Mutating a nanobody against Hfq

The target is the bacterial RNA-binding protein Hfq: MEQNNQAILQDQLLSKAMEENKPVTVYLTRGNRITGYVKSFDRFCILLEVNGEEQLIFKHAVSTVVPQR

The starting nanobody, numbered sequentially: QVQLVESGGGSVQAGGSLRLSCAASGRTSKLGSMAWFRQAPGKERENVAVIVLSGGTTYYAESVKGRFTISRDNAKNTVYLQMNSLKPEDTAVYYCAAQYGLPDSLDVSPYIKYWGQGTQVTVSS

Backbone model:
């Protein structure tokens, strides 16, 4: 079992945010949060643009991703 | 937001070649990868080739390695599938597909956001 529903749902949500050009808020397991636009993502990482600068977020450190309305 | 239109399909004798094209239009600048899939009658749709748009990394199904080449033309937002040494078992409807993610394998089907309408390829013996 190499594909799991959680990983698919995570990437579908990131894709939808990119399609709609909407920011997301990423909550990290350490408790801080980062809000920005998804610039790209792969299996392990999310590249987020925050105030014109890129931040690379490792998915294993993410607790929640919330697309903004 | 993105439309994909395939062309270049047709009939060819075994051993022949065809080049498929997929023109992407609309908001294409954020796309991460594009792919070709195919579906033969009575079979499940299968991934044939993937290209990562930022750098050109490619992945191929074992059944087509050495015979098919996926490539792109940035200036025209077009992805190609060059199919050489065609066999009757390559007969299928070929679909162009696109997604926002950056894959590291052929296993992209659950992540595809956009599909083309398909183009028929028929290889006769």
């Amino acid at each position: 079992m190499e594909q799991n529903n959680q990983a698919i749902l995570q990437d579908q949500l990131l894709s939808k945010a990119m399609e709609e050009n909407k920011p997301v808020t990423v909550y990290l397991t350490r408790g801080n949060r980062i809000t920005g636009y998804v610039k790209s993502f792969d299996r392990f990482c999310i590249l987020l643009e925050v105030n014109g600068e890129e931040q690379l977020i490792f998915k294993h450190a993410v607790s929640t991703v919330v697309p903004q309305r | 937001q993105v439309q994909l239109v395939e062309s270049g399909g047709g009939s060819v004798q075994a051993g022949g070649s065809l080049r498929l094209s997929c023109a992407a239009s609309g908001r294409t600048s954020k796309l991460g990868s594009m792919a070709w899939f195919r579906q033969a009658p009575g079979k499940e749709r299968e991934n044939v080739a993937v290209i990562v748009l930022s750098g050109g990394t490619t992945y191929y199904a074992e059944s087509v390695k050495g015979r098919f080449t996926i490539s792109r033309d940035n200036a025209k937002n077009t992805v190609y599938l060059q199919m050489n040494s065609l066999k009757p078992e390559d007969t299928a409807v070929y679909y162009c597909a696109a997604q926002y993610g950056l894959p590291d394998s052929l296993d992209v089907s659950p992540y595809i956001k956009y599909w083309g309408q398909g183009t028929q390829v028929t290889v006769s013996s």

All structures and binding outcomes here are computed predictions, not measurements.

Problem. The first trial puts tyrosine in place of Arg27, leucine in place of Lys30, glycine in place of Tyr100 and phenylalanine in place of Leu102. In CDR1, Arg27 grazes the target, while Lys30 contacts its Met18 and Asn21. In CDR3, Tyr100 lies against Hfq's Ser15, Met18, Glu19 and Phe41, and Leu102 against Phe41 and Asp42. Does this variant retain less predicted affinity?

Solution. Yes, far less, and no reliable pose emerges. Glycine removes a broadly packed ring, a plausible cause among several. The starting design remains the current lead until a variant beats it.

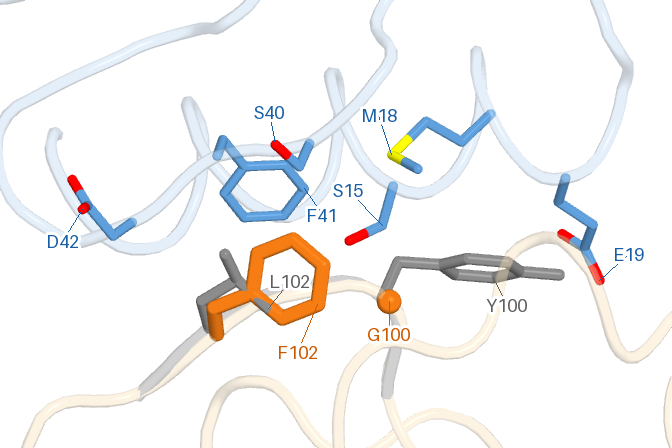
Phenylalanine at 102 and glycine at 100, overlaid on the earlier pose near Hfq's Met18 and Phe41, with old side chains gray, new ones orange and target residues blue. Dashes in these pictures mark polar contacts in a single prediction; a bond that most other predictions lack is treated as absent in the text.

Problem. Consider asparagine in place of Lys30, leucine in place of Gln99, glutamate in place of Ser109 and leucine in place of Lys113. Lys30 hydrogen-bonds to Hfq's Asn21, and Lys113 forms a salt bridge with its Glu19; the others make no lasting contact. Would predicted binding suffer?

Solution. Yes, severely, and the model cannot place the nanobody confidently. Leucine cannot pair with a carboxylate, so losing that salt bridge may contribute.

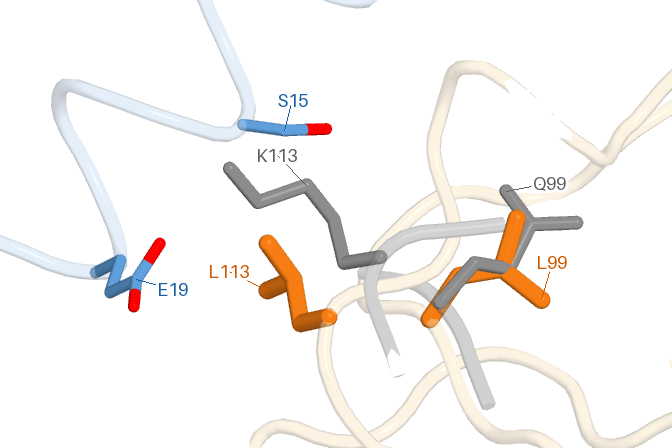
Leucines at 113 and 99, with Hfq's Ser15 and Glu19.

Problem. Take valine in place of Leu102 and glutamine in place of Tyr111. Leu102 shares a backbone hydrogen bond with Hfq's Phe41, and CDR3's Tyr111 rests on the target's helical Ile8 and Asp11. Does this cost any predicted binding?

Solution. Yes, binding is lost. Valine keeps the backbone bond but stops packing on Phe41, glutamine leaves Ile8, and the binder's Pro110 loses its backbone hydrogen bond to Hfq's Gln12. Reduced nonpolar contact is a likely reason.

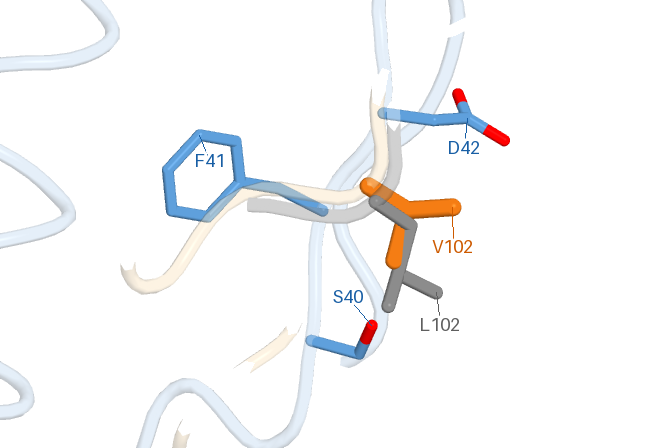
Valine at 102, with Hfq's Phe41 and Asp42.

Problem. This trial has arginine in place of Asp104 and glutamine in place of Pro110, both in CDR3. Asp104 pairs with the target's loop residue Arg43, and Pro110 touches its Gln3, Ile8 and Gln12. Is modelled recognition compromised?

Solution. Yes, badly, leaving no dependable pose. Arginine would face a like charge, and removing proline may loosen the loop.

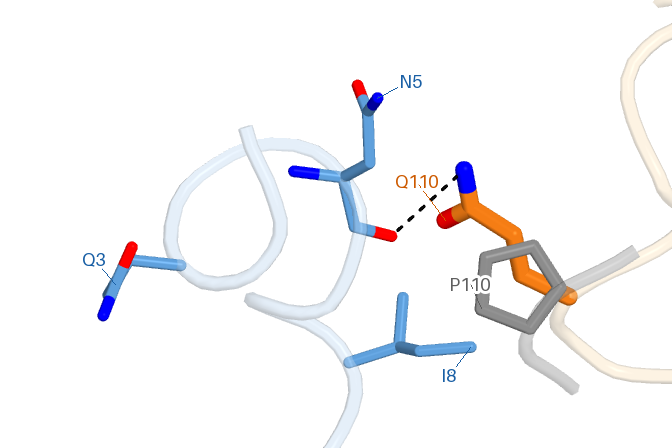
Glutamine at 110, with Hfq's Gln3 and Ile8.

Problem. Next comes asparagine in place of Tyr100, which covers Hfq's Met18 and its neighbours, with serine in place of Asp104, the partner of Hfq's Arg43. Is less affinity predicted than for the current lead?

Solution. Yes, much less, and the docking is uncertain. These small, neutral side chains probably supply neither the ring's packing nor the acid's attraction.

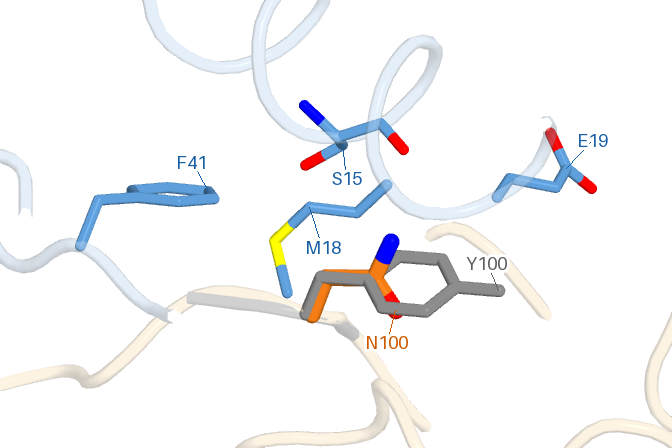
Asparagine at 100, overlaid on the earlier pose near Hfq's Met18 and Phe41.

Problem. With isoleucine in place of both Pro110 and Tyr111, which share the target's Ile8, would computed binding suffer?

Solution. Yes, it would. Ile110 shifts to Hfq's Asp11, Phe41 and Asp42, while Ile111 touches Ile8, Asp11 and Gln12. Both backbones hydrogen-bond to Asp11, but the binder's Leu102 leaves Asp42. The loop seems to settle into a poorer arrangement despite its new contacts.

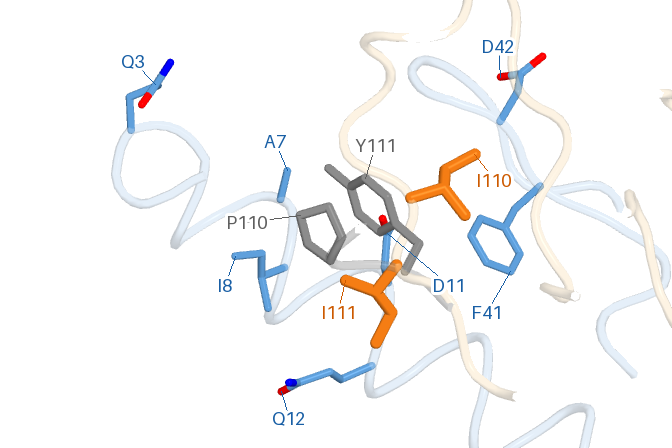
Isoleucines at 110 and 111, with Hfq's Ile8, Asp11 and Phe41.

Problem. Consider arginine in place of both Lys30 and Lys113, glutamate in place of Ser109 and lysine in place of Tyr114. Lys30 contacts Hfq's Met18 and Asn21, Ser109 has no steady partner, and Lys113 and Tyr114 both engage Hfq's Glu19. Is there a predicted cost in binding?

Solution. No, it gains binding and becomes the current lead. Arg30 hydrogen-bonds to the target's Asn21 and Met18 backbone. Arg113 and Lys114 both form salt bridges with Glu19, and Arg113 also packs against Ser15 and Lys16. Glu109 stays free. More positive charge around Glu19 may help, though no mutation is tested alone.

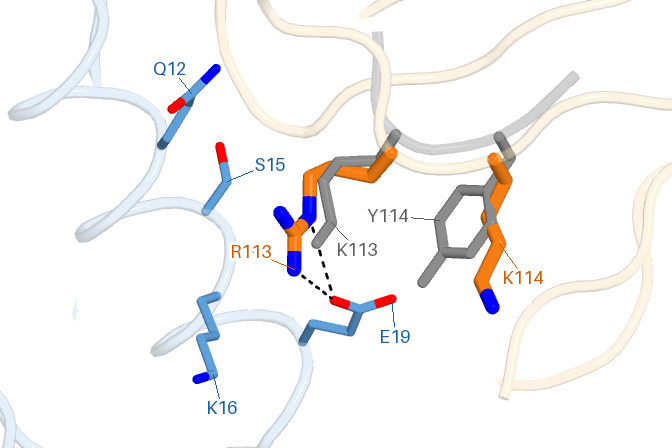
Arginine at 113 and lysine at 114, with Hfq's Ser15, Lys16 and Glu19.

Problem. Take asparagine in place of Asp107, which brushes Hfq's Gln3, and phenylalanine in place of Tyr111, which sits on its Ile8 and Asp11. Does this compromise predicted recognition?

Solution. No, recognition improves, and both mutations pass into the current lead. Phe111 adds contact with the target's Ala7, while Asn107 has no stable partner. The gain comes although Arg30 loses its bond to Hfq's Met18 backbone and Pro110 its bond to Gln12. A ring without the hydroxyl may suit the nonpolar patch, or removing a negative charge may help.

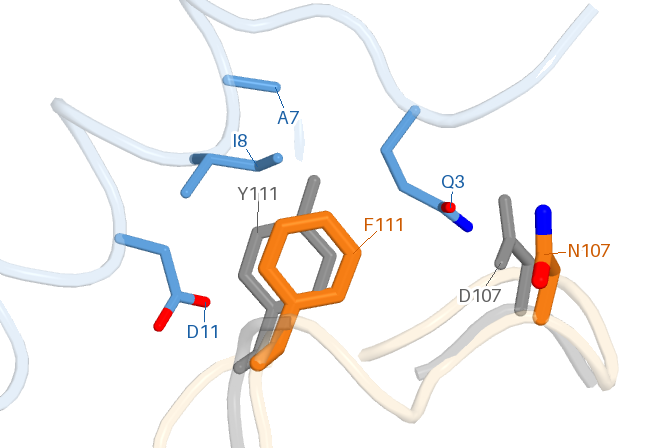
Phenylalanine at 111 and asparagine at 107, with Hfq's Ala7, Ile8 and Asp11.

Problem. This trial has lysine in place of Arg27, isoleucine in place of Tyr100, serine in place of Gly101 and valine in place of Leu102. Arg27 now rests on Hfq's Asn21, Tyr100 spans its Ser15, Met18 and Glu19, Gly101 skims Asp11 and Phe41, and Leu102 holds Phe41. Does the variant retain less computed affinity?

Solution. Yes, far less, with no convincing pose. Isoleucine and valine both branch near the backbone and may fit poorly where longer side chains lay.

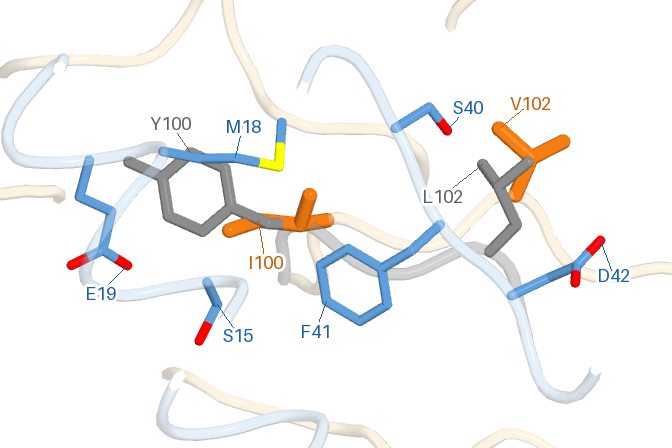
Isoleucine at 100 and valine at 102, with Hfq's Met18 and Phe41.

Problem. Suppose isoleucine goes in place of Tyr100, over Hfq's Met18, and tyrosine in place of Pro110, against its Ile8. Would modelled binding suffer?

Solution. Yes, greatly, and no trustworthy complex forms. A ring at 110 apparently cannot replace the one at 100, and may itself crowd the helix.

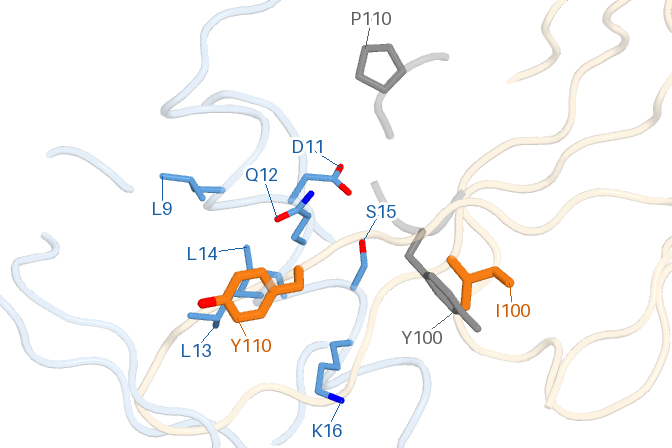
Isoleucine at 100 and tyrosine at 110, overlaid on the earlier pose near Hfq's Gln12 and Ser15.

Problem. Next is isoleucine in place of Leu102, which contacts the target's Phe41 and Asp42, with serine in place of the unengaged Asn107. Does this cost any expected binding?

Solution. No, binding holds about level, and the current lead stays. Isoleucine preserves the backbone bond and the packing, probably because it matches leucine's size and nonpolar character. Ser107 remains unengaged.

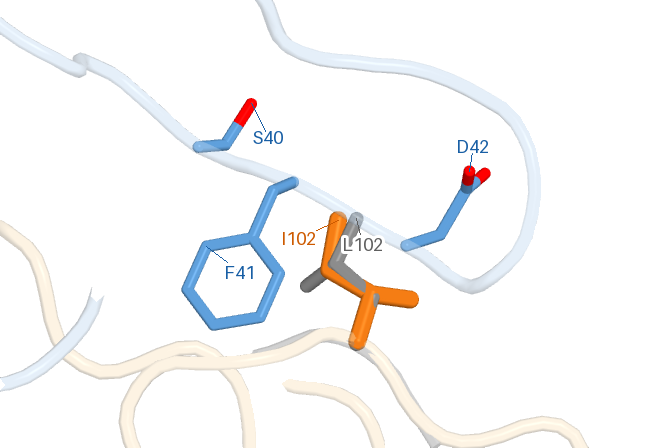
Isoleucine at 102, with Hfq's Phe41 and Asp42.

Problem. Consider isoleucine in place of Tyr100, aspartate in place of Gly101, proline in place of Leu102 and tyrosine in place of Phe111. The old residues run from Hfq's Met18 across Phe41 to Ala7 and Ile8. Is predicted recognition compromised?

Solution. Yes, heavily, and the pose is unresolved. Proline has no backbone NH to donate, which could disrupt pairing with Phe41, and aspartate may repel Hfq's Asp11.

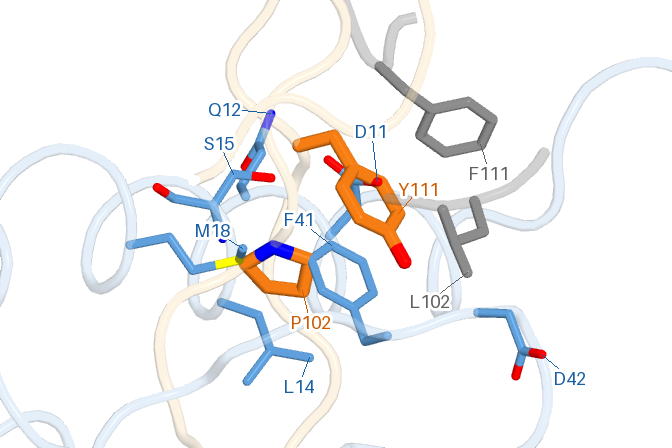
Tyrosine at 111 and proline at 102, overlaid on the earlier pose near Hfq's Asp11 and Phe41.

Problem. Take isoleucine in place of Arg30, which contacts Hfq's Met18 and Asn21, and threonine in place of Phe111, which covers its Ala7, Ile8 and Asp11. Is less affinity predicted?

Solution. No, about the same, so the current lead stands. Ile30 keeps only Met18, and Thr111 keeps Ile8 and Asp11. The binder's Tyr100 gains a hydrogen bond to Hfq's Glu19, perhaps offsetting the losses.

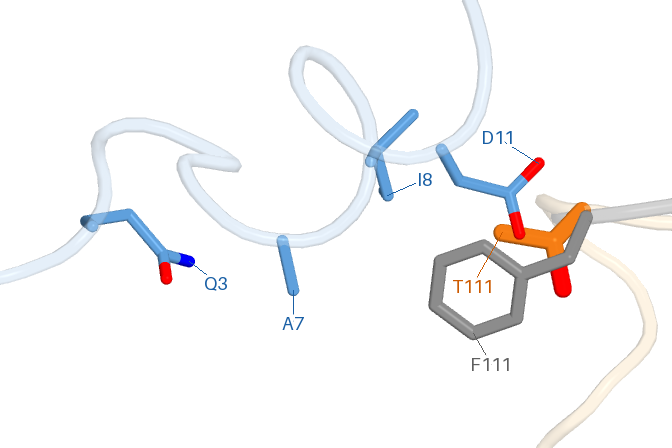
Threonine at 111, with Hfq's Ala7, Ile8 and Asp11.

Problem. This trial has glutamate in place of Asp104, which pairs with Hfq's Arg43, and methionine in place of Phe111, on its Ala7, Ile8 and Asp11. Would predicted binding suffer?

Solution. Yes, sharply. Glu104 keeps the salt bridge and packs against Arg43, but Met111 touches only Asp11. Leaving Ile8 may matter, as may the longer acid, though the contacts hardly explain so large a drop.

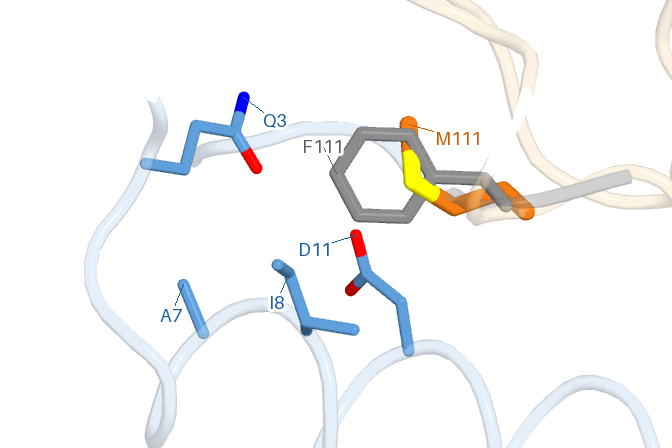
Methionine at 111, with Hfq's Ile8 and Asp11.

Problem. Consider serine in place of Arg30, tryptophan in place of Gly101, and isoleucine in place of both Pro110 and Phe111. Arg30 reaches Hfq's Asn21, Gly101 skims its Asp11 and Phe41, and the other two meet Ile8. Is there a computed cost in binding?

Solution. Yes, a large one, with no credible pose. Tryptophan may not fit where glycine sat, and the paired isoleucines fared poorly before.

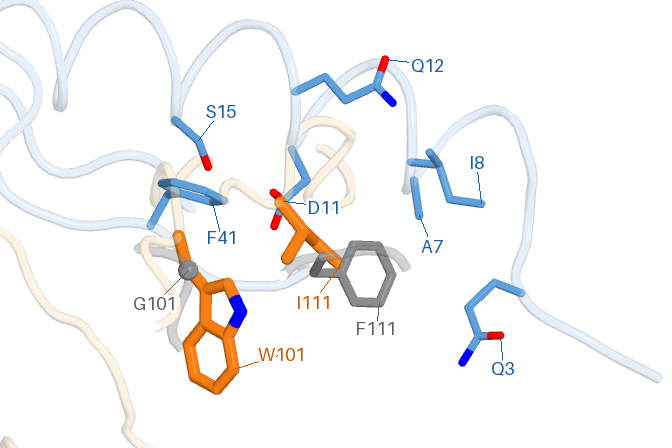
Isoleucine at 111 and tryptophan at 101, overlaid on the earlier pose near Hfq's Ile8, Asp11 and Phe41.

Problem. Take lysine in place of Arg27, asparagine in place of Tyr100, tryptophan in place of Asp104 and isoleucine in place of Asn107. The first three touch Hfq's Asn21, Met18 and Arg43 respectively; Asn107 is free. Does this compromise modelled recognition?

Solution. Yes, severely, and placement is unreliable. Giving up both the ring at 100 and the acid at 104 is again the likely trouble.

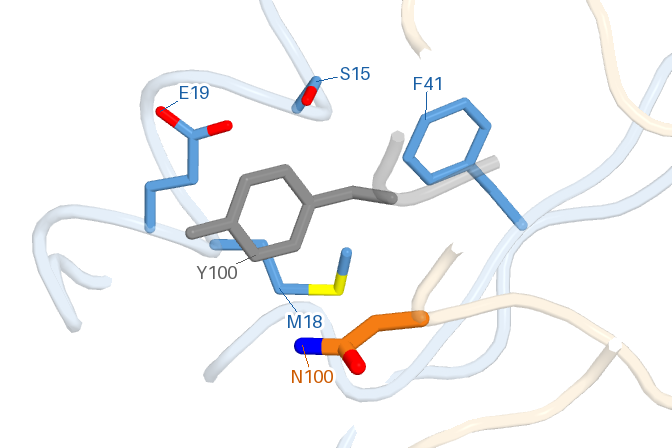
Asparagine at 100, with Hfq's Ser15, Met18 and Glu19.

Problem. Next come glycine in place of Arg27, phenylalanine in place of Tyr100, arginine in place of Leu102 and leucine in place of Pro110. The old residues lie against Hfq's Asn21, Met18, Phe41 and Ile8 respectively. Does the variant retain less predicted affinity?

Solution. Yes, far less, without a settled pose. Keeping a ring at 100 is not enough here. Charge at 102 or losing proline could be responsible, so the hydroxyl's value remains unknown.

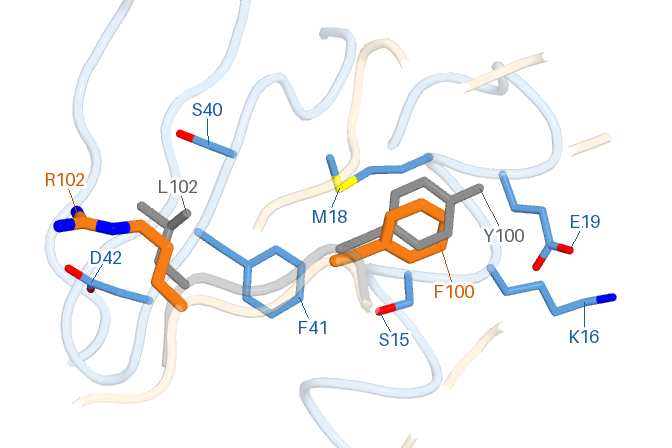
Phenylalanine at 100 and arginine at 102, overlaid on the earlier pose near Hfq's Met18 and Phe41.

Problem. Suppose asparagine goes in place of Arg30, aspartate in place of Asn107, and tyrosine in place of both Phe111 and Lys114. Arg30 bonds to Hfq's Asn21, Asn107 is free, Phe111 reaches its Ala7, and Lys114 now only grazes Glu19. Would expected binding suffer?

Solution. Yes, it would. Asn30 loses Asn21 and Tyr111 loses Ala7. Tyr114 hydrogen-bonds to Glu19, Tyr100 regains Hfq's Phe41 and Pro110 regains its bond to Gln12, yet these do not compensate. Three mutations restore starting residues, probably undoing earlier gains.

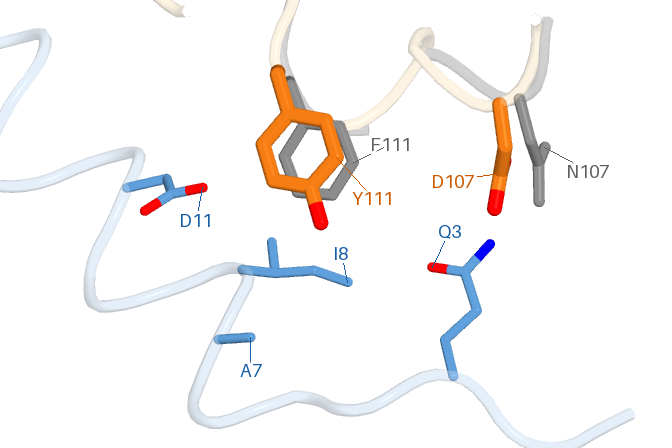
Tyrosine at 111 and aspartate at 107, with Hfq's Gln3, Ala7 and Ile8.

The best design overall carries Arg30, Asn107, Glu109, Phe111, Arg113 and Lys114. It is predicted to bind far better than the start, with moderate confidence in its interface: QVQLVESGGGSVQAGGSLRLSCAASGRTSRLGSMAWFRQAPGKERENVAVIVLSGGTTYYAESVKGRFTISRDNAKNTVYLQMNSLKPEDTAVYYCAAQYGLPDSLNVEPFIRKWGQGTQVTVSS

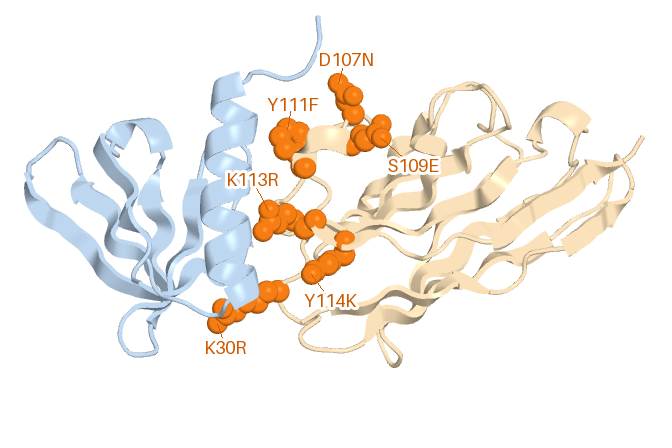
The final complex, with Hfq pale blue, the nanobody pale orange and mutated side chains as orange spheres.

The predictions favor a binder whose CDR3 carries most of the interface. They favor Tyr100 over Hfq's Ser15, Met18 and Glu19, leucine or isoleucine at 102 with its backbone bonded to Hfq's Phe41, Asp104 opposite Arg43, and Pro110 against Ile8. Phenylalanine at 111 suits the target's Ala7 and Ile8, though threonine is tolerated in one combination. A positive side chain at 113 suits Hfq's Glu19. In CDR1, arginines at 27 and 30 meet the target's Asn21, although 30 can also be isoleucine.

The predictions disfavor replacing Tyr100, Asp104 or Pro110, enlarging Gly101, removing the charge at 113, or pulling residue 111 away from Hfq's Ile8. Every trial combines mutations, so each of these preferences is an inference.